The target was a NIPSNAP domain-containing protein from Actinomycetes, possibly just one domain of it. The site ran across a helical surface, through a loop and onto a strand, mixing hydrophobic side chains with polar and charged ones. The binder was a nanobody, and we will compare a ranked series of its variants. Every structure and binding outcome here was a prediction, with no experimental measurement behind it.

The target sequence: MRIYQLRVYTLSTAEALERYRSIHYPRHLTSFPIFGIGVHGLWTDSSEAPRLYALLSFPADSDPAAVTDRYLASPELHADMEGFDTTAILEVTATRLTPAPGSPLV

The starting nanobody: EVQLVESGGGLVQPGRSLTLSCAASGFFVSLLITGWYRQAPGKQRELVAAIGNGRTAYADSVKGRFTISRDNAKNSIYLQMNSLRPEDTALYYCAAKFPWQKEPYWGQGTQVTVSS

Co-folded model of the target and the binder:
Amino acid sequence: MRIYQLRVYTLSTAEALERYRSIHYPRHLTSFPIFGIGVHGLWTDSSEAPRLYALLSFPADSDPAAVTDRYLASPELHADMEGFDTTAILEVTATRLTPAPGSPLV
Amino acid sequence: EVQLVESGGGLVQPGRSLTLSCAASGFFVSLLITGWYRQAPGKQRELVAAIGNGRTAYADSVKGRFTISRDNAKNSIYLQMNSLRPEDTALYYCAAKFPWQKEPYWGQGTQVTVSS
Repeated sequence: MRIYQLRVYTLSTAEALERYRSIHYPRHLTSFPIFGIGVHGLWTDSSEAPRLYALLSFPADSDPAAVTDRYLASPELHADMEGFDTTAILEVTATRLTPAPGSPLV
Repeated sequence: EVQLVESGGGLVQPGRSLTLSCAASGFFVSLLITGWYRQAPGKQRELVAAIGNGRTAYADSVKGRFTISRDNAKNSIYLQMNSLRPEDTALYYCAAKFPWQKEPYWGQGTQVTVSS
């Protein structure tokens, strides 16, 4: 019923990744629910590329792009990103995921 | 909704100065890469100046004459244009984007005409 999305954030440096994942992304855990966005997991990988992986969900029958646009235009984004150099975020990709039969997240 | 509204264009004589302003709404300019582009008739739109998180960039043709600045409290971007030349004649656009986005949001443009 909910729409699932894997987002991958590519940061410019390992230091930027550490700040983003440890300081700024946790602020999203409070702000995203205001927009109906669920955060189900946050990961880094073992590679040298500084990436953050987030499993998100959006309300059933919503348009995730439209929901994201409302968040991006909000005071909540400004507060979440306070003190962070946003030019350190080089790329954000999003892949829609559909739960497979037996998935614990549906 | 995001809006970028330019102002301050006009007709000026060579050697004079103009200040362009861009008022942003719907986004906080402090989170964005923002800038000015220009398009002369029959030419492609080209970058004039950009500013993001304490860094600036300028086209070679305007270095030393133009200065970009940003006022986060007023959510506005400015272009100070000094020592204007006829080749600066163009439609000037304010642009803004999140760093990870490919396509910027654009203003409607303000005309700058430099002639005797």

Numbering runs sequentially along each chain, without an antibody scheme. At the start, the nanobody's CDR1 loop lay around target H78, CDR2 met D85 and T87, and CDR3 reached from L72 to the strand at V92. Each candidate was made from, and compared with, the best design so far, which I will call the reference.

## Candidate 1: position 98

We begin in CDR3, with a swap of F to Y at position 98. The phenylalanine had rested against two helical leucines of the target, L72 and L77. By the model, this candidate was less likely to bind, and the start remained the reference. No reliable pose emerged, so we can only infer that a polar hydroxyl suited those oily neighbours poorly.

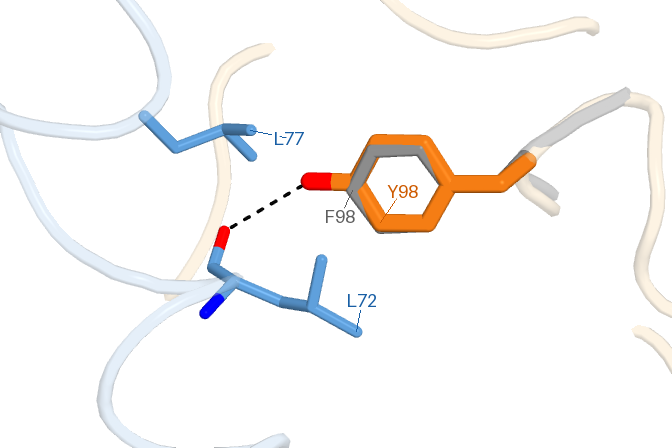
F to Y at binder position 98, with the old side chain in gray, the new one in orange and target L72 and L77 in blue. Each close-up shows one of several predicted models, with close polar atoms joined by dashes; the text follows the consensus of the predictions, so the two can differ.

## Candidate 2: position 53

In CDR2, N to R at position 53 replaced an asparagine that touched target D85 and hydrogen-bonded to it. The model found binding about as likely as before, so the reference stayed. Arginine still lay against D85 but made no hydrogen bond, and binder R55 lost its bond to target T87. Putting a positive charge beside an acid brought no evident net gain.

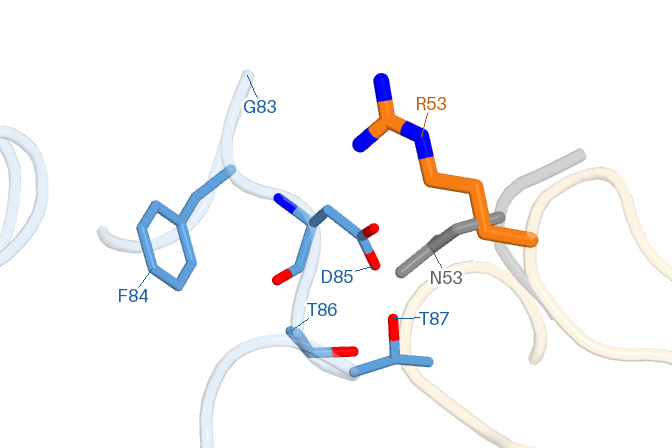
N to R at position 53, beside the target stretch from G83 to T87.

## Candidate 3: position 99

Next came P to H at position 99, where the CDR3 proline had nestled against target T86 and T87. Binding became less likely in the model, and the swap was dropped. The histidine could not be placed with confidence. Proline is compact and restrains the backbone, and either property may have mattered.

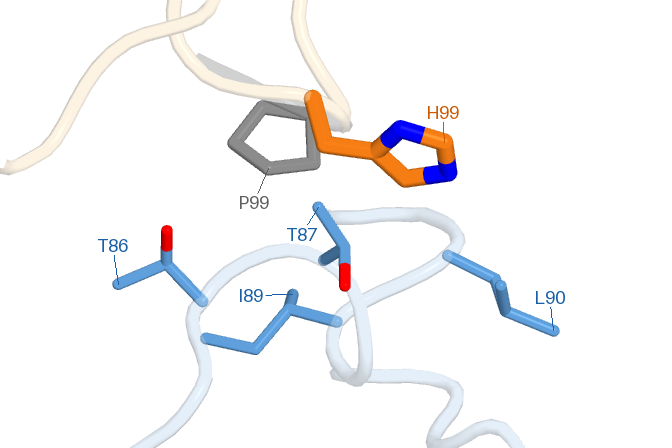
P to H at position 99, with target T86, T87, I89 and L90.

## Candidate 4: position 31

This candidate carried L to T at position 31 in CDR1. The leucine had contacted target L77, H78 and T86, with a backbone hydrogen bond to T86. The model rated the variant less likely to bind, leaving the reference unchanged. Its pose was uncertain, but a shorter, more polar threonine probably could not span the same surface.

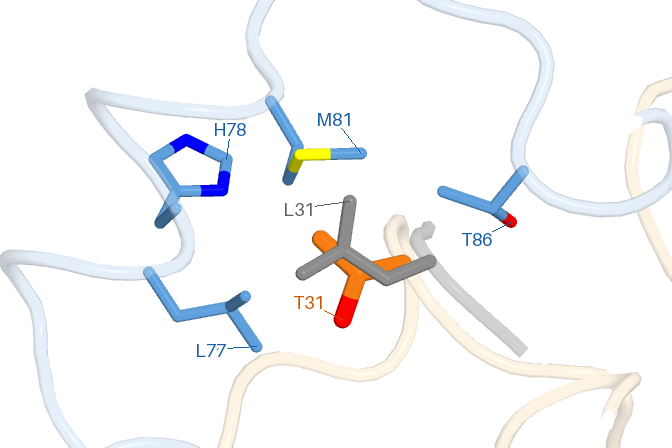
L to T at position 31, among target L77, H78, M81 and T86.

## Candidate 5: position 100

Back in CDR3, W to M at position 100 replaced a tryptophan lying across target I89, E91 and V92. This one came out less likely to bind, by the model, and was set aside. There was no dependable pose to inspect. Methionine is hydrophobic too, but its flexible chain may have been a poor substitute for a broad, flat ring.

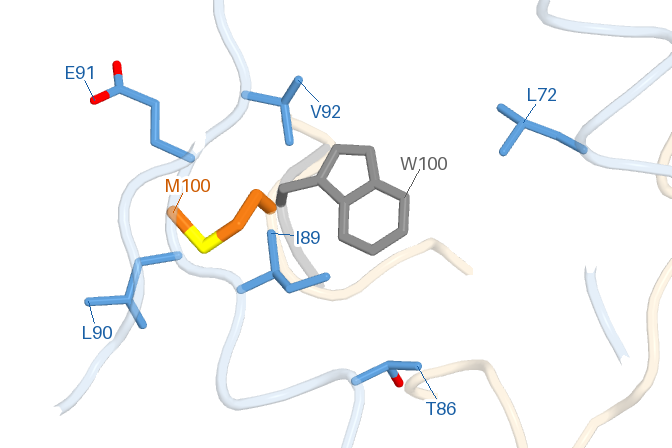
W to M at position 100, overlaid on the reference pose, near target I89, L90, E91 and V92.

## Candidate 6: position 100

What about a long, charged side chain against the same target trio of I89, E91 and V92? With W to R at position 100, the modelled likelihood of binding fell, and tryptophan stayed. You might imagine arginine pairing with E91, but no trustworthy pose supported that. Losing the ring's nonpolar surface was a plausible cost.

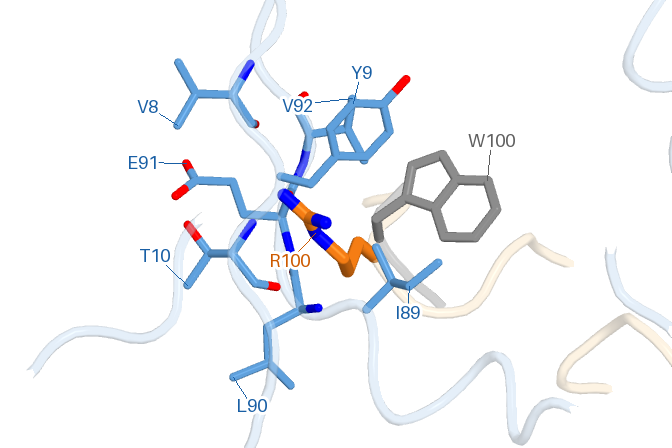
W to R at position 100, overlaid on the reference pose, with target V8 to T10 and I89 to V92.

## Candidate 7: position 100

W to V at position 100 put a small, branched hydrophobe where the ring had met target I89, E91 and V92. The model judged it less likely to bind, and the reference held. Again the placement was unresolved. Taken together, the three replacements suggested that this patch needed tryptophan's size and shape, beyond length or oiliness alone.

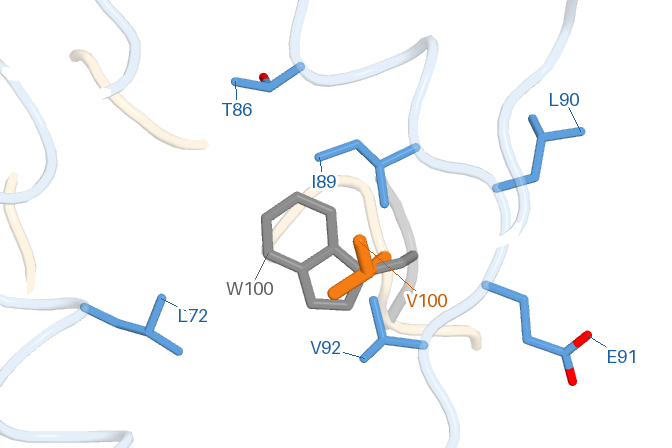
W to V at position 100, with target L72, T86 and I89 to V92.

## Candidate 8: position 30

In CDR1, S to D at position 30 changed a serine that only grazed target H78. By the model, this candidate was far more likely to bind, and it became the reference. The aspartate formed a hydrogen bond to H78. Its carboxylate reaches farther than a serine hydroxyl and is a good acceptor, which probably suited the histidine ring.

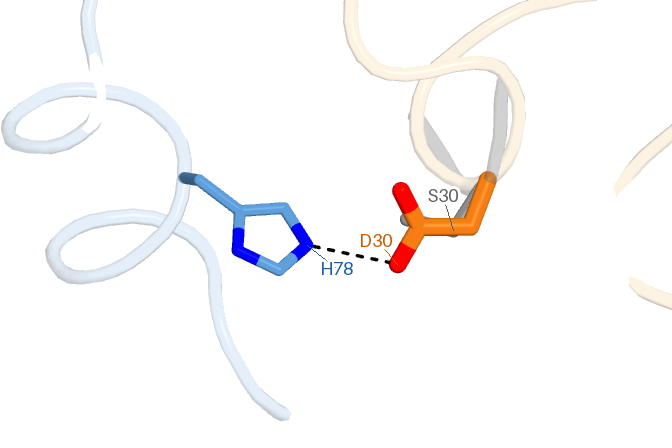
S to D at position 30, next to target H78.

## Candidate 9: position 57

With D30 in place, the next swap was A to N at position 57, a CDR2 residue with no consistent target contact. Binding was more likely according to the model, and this swap was carried forward too. The asparagine made no lasting contact either, although binder D30 now also pressed against target H78. An indirect effect was possible, but the contacts did not establish a cause.

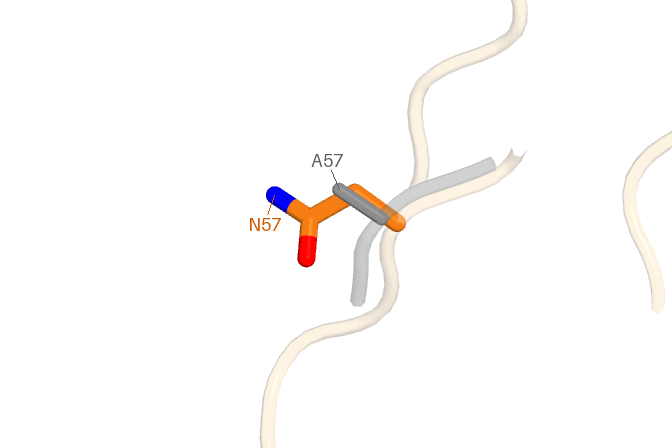
A to N at position 57, with no target residue close enough to draw.

## Candidate 10: position 33

I to D at position 33 replaced a CDR1 isoleucine that leaned on target T87. The model made this candidate far less likely to bind, and it was discarded. Aspartate scarcely reached T87, and binder D30 lost its close packing with target H78. Isoleucine had probably covered the threonine's nonpolar part, a job ill suited to a charge that prefers water.

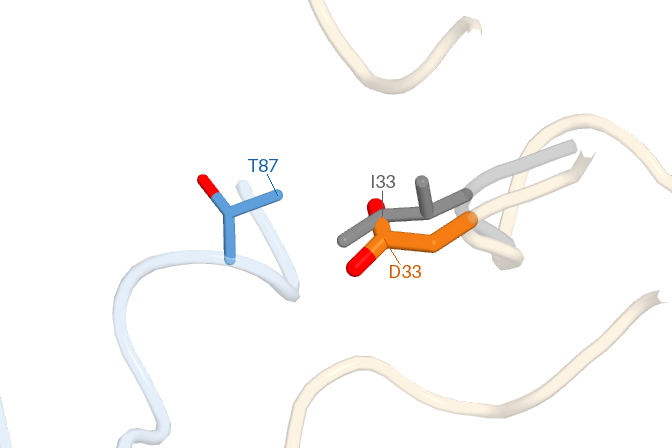
I to D at position 33, beside target T87.

## Candidate 11: position 28

Also in CDR1, F to G at position 28 exchanged a ring resting on target P75 and H78 for no side chain at all. The predicted chance of binding dropped sharply, so phenylalanine was retained. The variant had no convincing pose. Glycine presumably gave up the ring's packing, and it may also have loosened the loop.

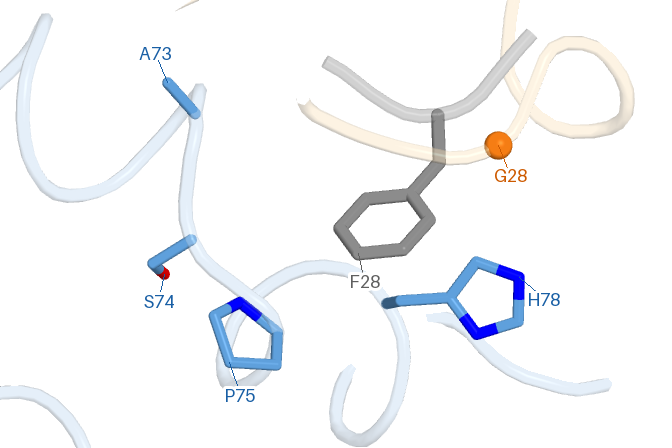
F to G at position 28, with target A73, S74, P75 and H78.

## Candidate 12: position 99

Here the swap was P to I at position 99, the proline against target T86 and T87. It left the nanobody much less likely to bind, by the model, and was not kept. Isoleucine held on to T87 and reached target L90, but lost T86. Since histidine had also fared worse, proline's particular shape or stiffness seemed to be what counted.

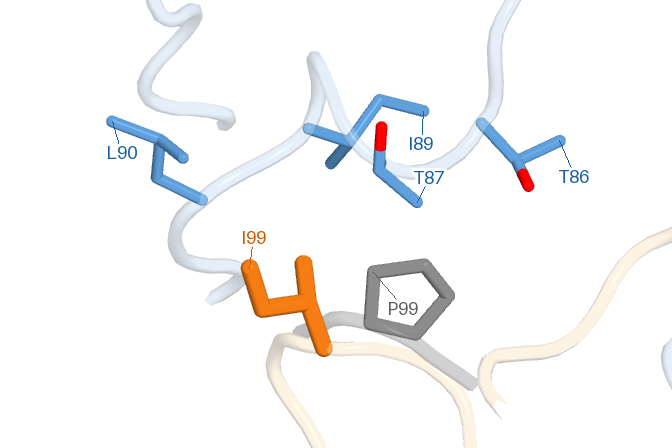
P to I at position 99, with target T86, T87, I89 and L90.

## Candidate 13: position 30

D to S at position 30 restored the starting residue, replacing the aspartate that touched and hydrogen-bonded to target H78. The model considered binding far less likely, and D30 stayed. Serine merely brushed H78. Binder N53 gained packing and a hydrogen bond with target T87, but these evidently did not compensate. The swap had now been run both ways, and both pointed to the aspartate–histidine pair.

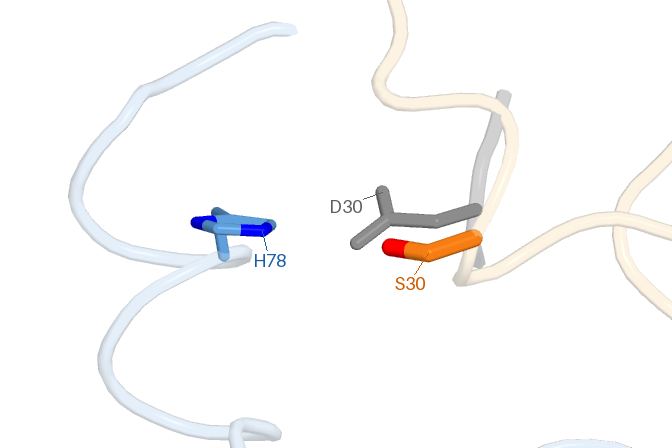
D to S at position 30, next to target H78.

## Candidate 14: position 98

F to Y at position 98 returned, now on the reference carrying D30 and N57, where phenylalanine still met target L72 and L77. The candidate was less likely to bind in the model and went no further. This time we could see tyrosine touching both leucines and hydrogen-bonding to the L72 backbone. Perhaps that bond did not repay the cost of taking the hydroxyl out of water.

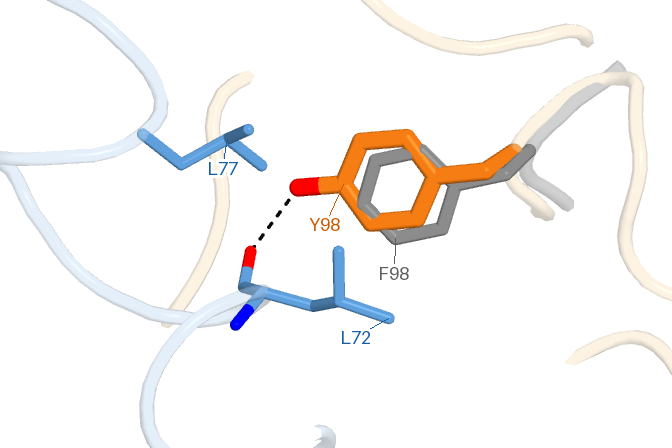
F to Y at position 98, beside target L72 and L77.

## Candidate 15: position 54

In CDR2, G to D at position 54 altered a glycine that had no stable contact with the target. The model rated the result more likely to bind, making it the new reference. Aspartate had no regular target partner either, so the contacts left this unexplained. It might have steadied the loop between binder N53 and R55, but that is conjecture.

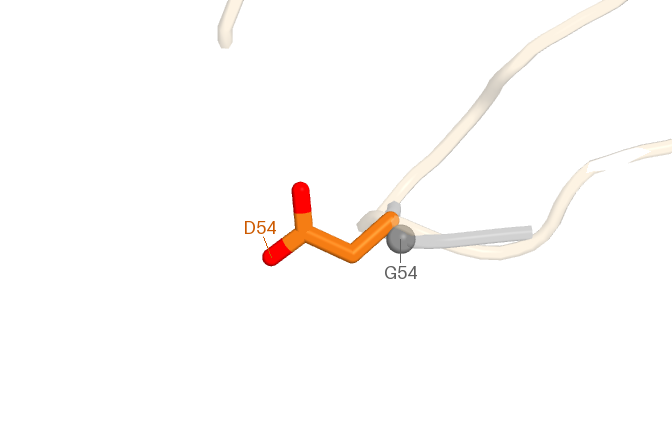
G to D at position 54, with no target residue near enough to show.

## Candidate 16: position 27

F to Y at position 27 added a hydroxyl to a CDR1 ring that only skimmed target L72. Binding became more likely, by the model, and this candidate took over as the reference. Tyrosine hydrogen-bonded to target D69 and settled against L72 and A73, while binder E1, in the framework, gained a backbone hydrogen bond to D69. An acidic partner for the hydroxyl probably helped seat the ring.

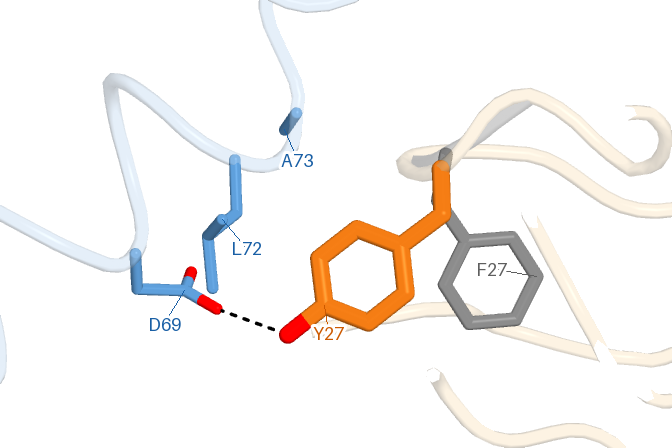
F to Y at position 27, with target D69, L72 and A73.

## Candidate 17: position 98

With D54 and Y27 now in the binder, F to Y at position 98 again changed the ring against target L72 and L77. The model found this version far less likely to bind, and the reference stood.

Tyrosine kept both leucine contacts and bonded to the L72 backbone. Binder F28 picked up target S74, and binder L31 picked up target M81, but E1 lost its bond to target D69. The hydroxyl may have shifted the fit unfavorably. Notice that added contacts did not guarantee a better prediction.

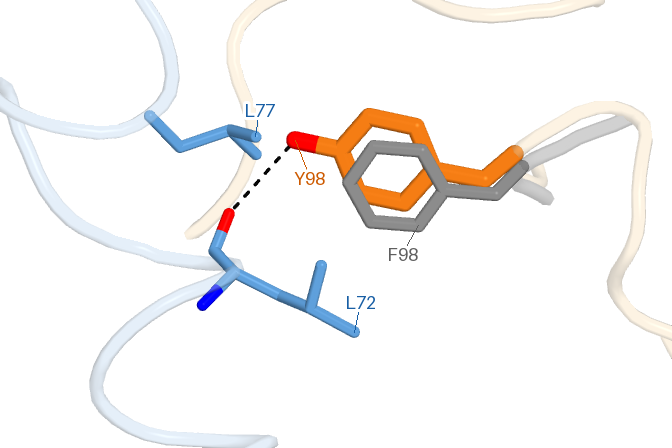
F to Y at position 98 in the Y27 background, with target L72 and L77.

## Candidate 18: position 53

N to K at position 53 replaced the asparagine that lay against target D85 and hydrogen-bonded to it. By the model, lysine made binding less likely, and it was not adopted. Like arginine, it touched D85 without the hydrogen bond, and binder R55 lost its bond to target T87. Asparagine seemed to fit this polar network more neatly, though the contacts did not explain why arginine broke even and lysine did not.

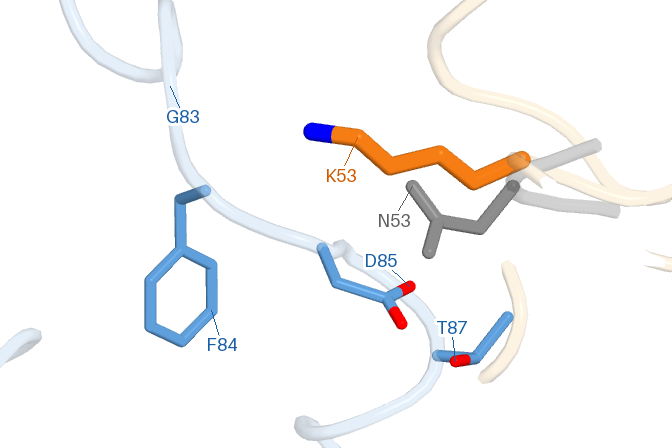
N to K at position 53, with target G83, F84, D85 and T87.

The best design overall was candidate 16, which carried S to D at position 30, A to N at position 57, G to D at position 54 and F to Y at position 27. By the model, it was far more likely to bind than the start, and its interface was predicted with confidence.

Its sequence: EVQLVESGGGLVQPGRSLTLSCAASGYFVDLLITGWYRQAPGKQRELVAAIGNDRTNYADSVKGRFTISRDNAKNSIYLQMNSLRPEDTALYYCAAKFPWQKEPYWGQGTQVTVSS

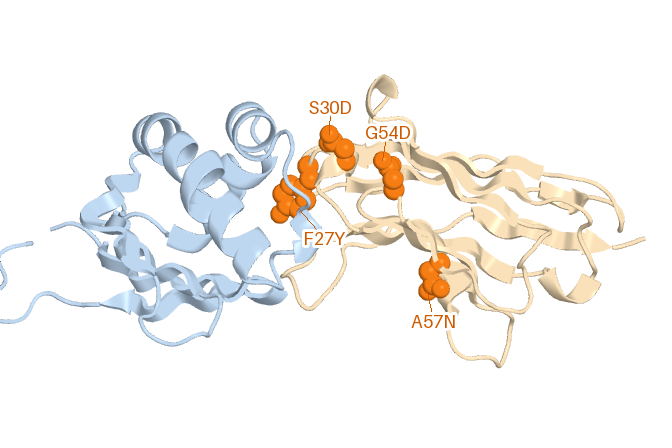
The whole final complex, with the target in pale blue, the binder in pale orange and side chains that differ from the start as orange spheres.

So what did this target want from a binder? The predictions favored a closely fitted hydrophobic centre. In CDR1, that meant aromatic F28 on target P75 and H78, aliphatic L31 on L77, H78 and T86, and I33 on T87. In CDR3, it meant F98 against the target's two leucines, compact P99 against its two threonines, and broad W100 along its strand.

Around that centre, they favored polar groups with matching partners: binder Y27 and E1 with target D69, binder D30 with target H78, and binder N53 with target D85. In the best design, binder R55 also formed a salt bridge with D85 and a hydrogen bond to T87. Binder D54 and N57 were preferred without any steady contact.

The predictions argued against shrinking the hydrophobic side chains or making them polar, against replacing the proline, and against counting on a positive charge at position 53. They also distinguished two uses of the same swap, favoring tyrosine at position 27, where its hydroxyl met an acid, and phenylalanine at position 98, where the ring lay against leucines.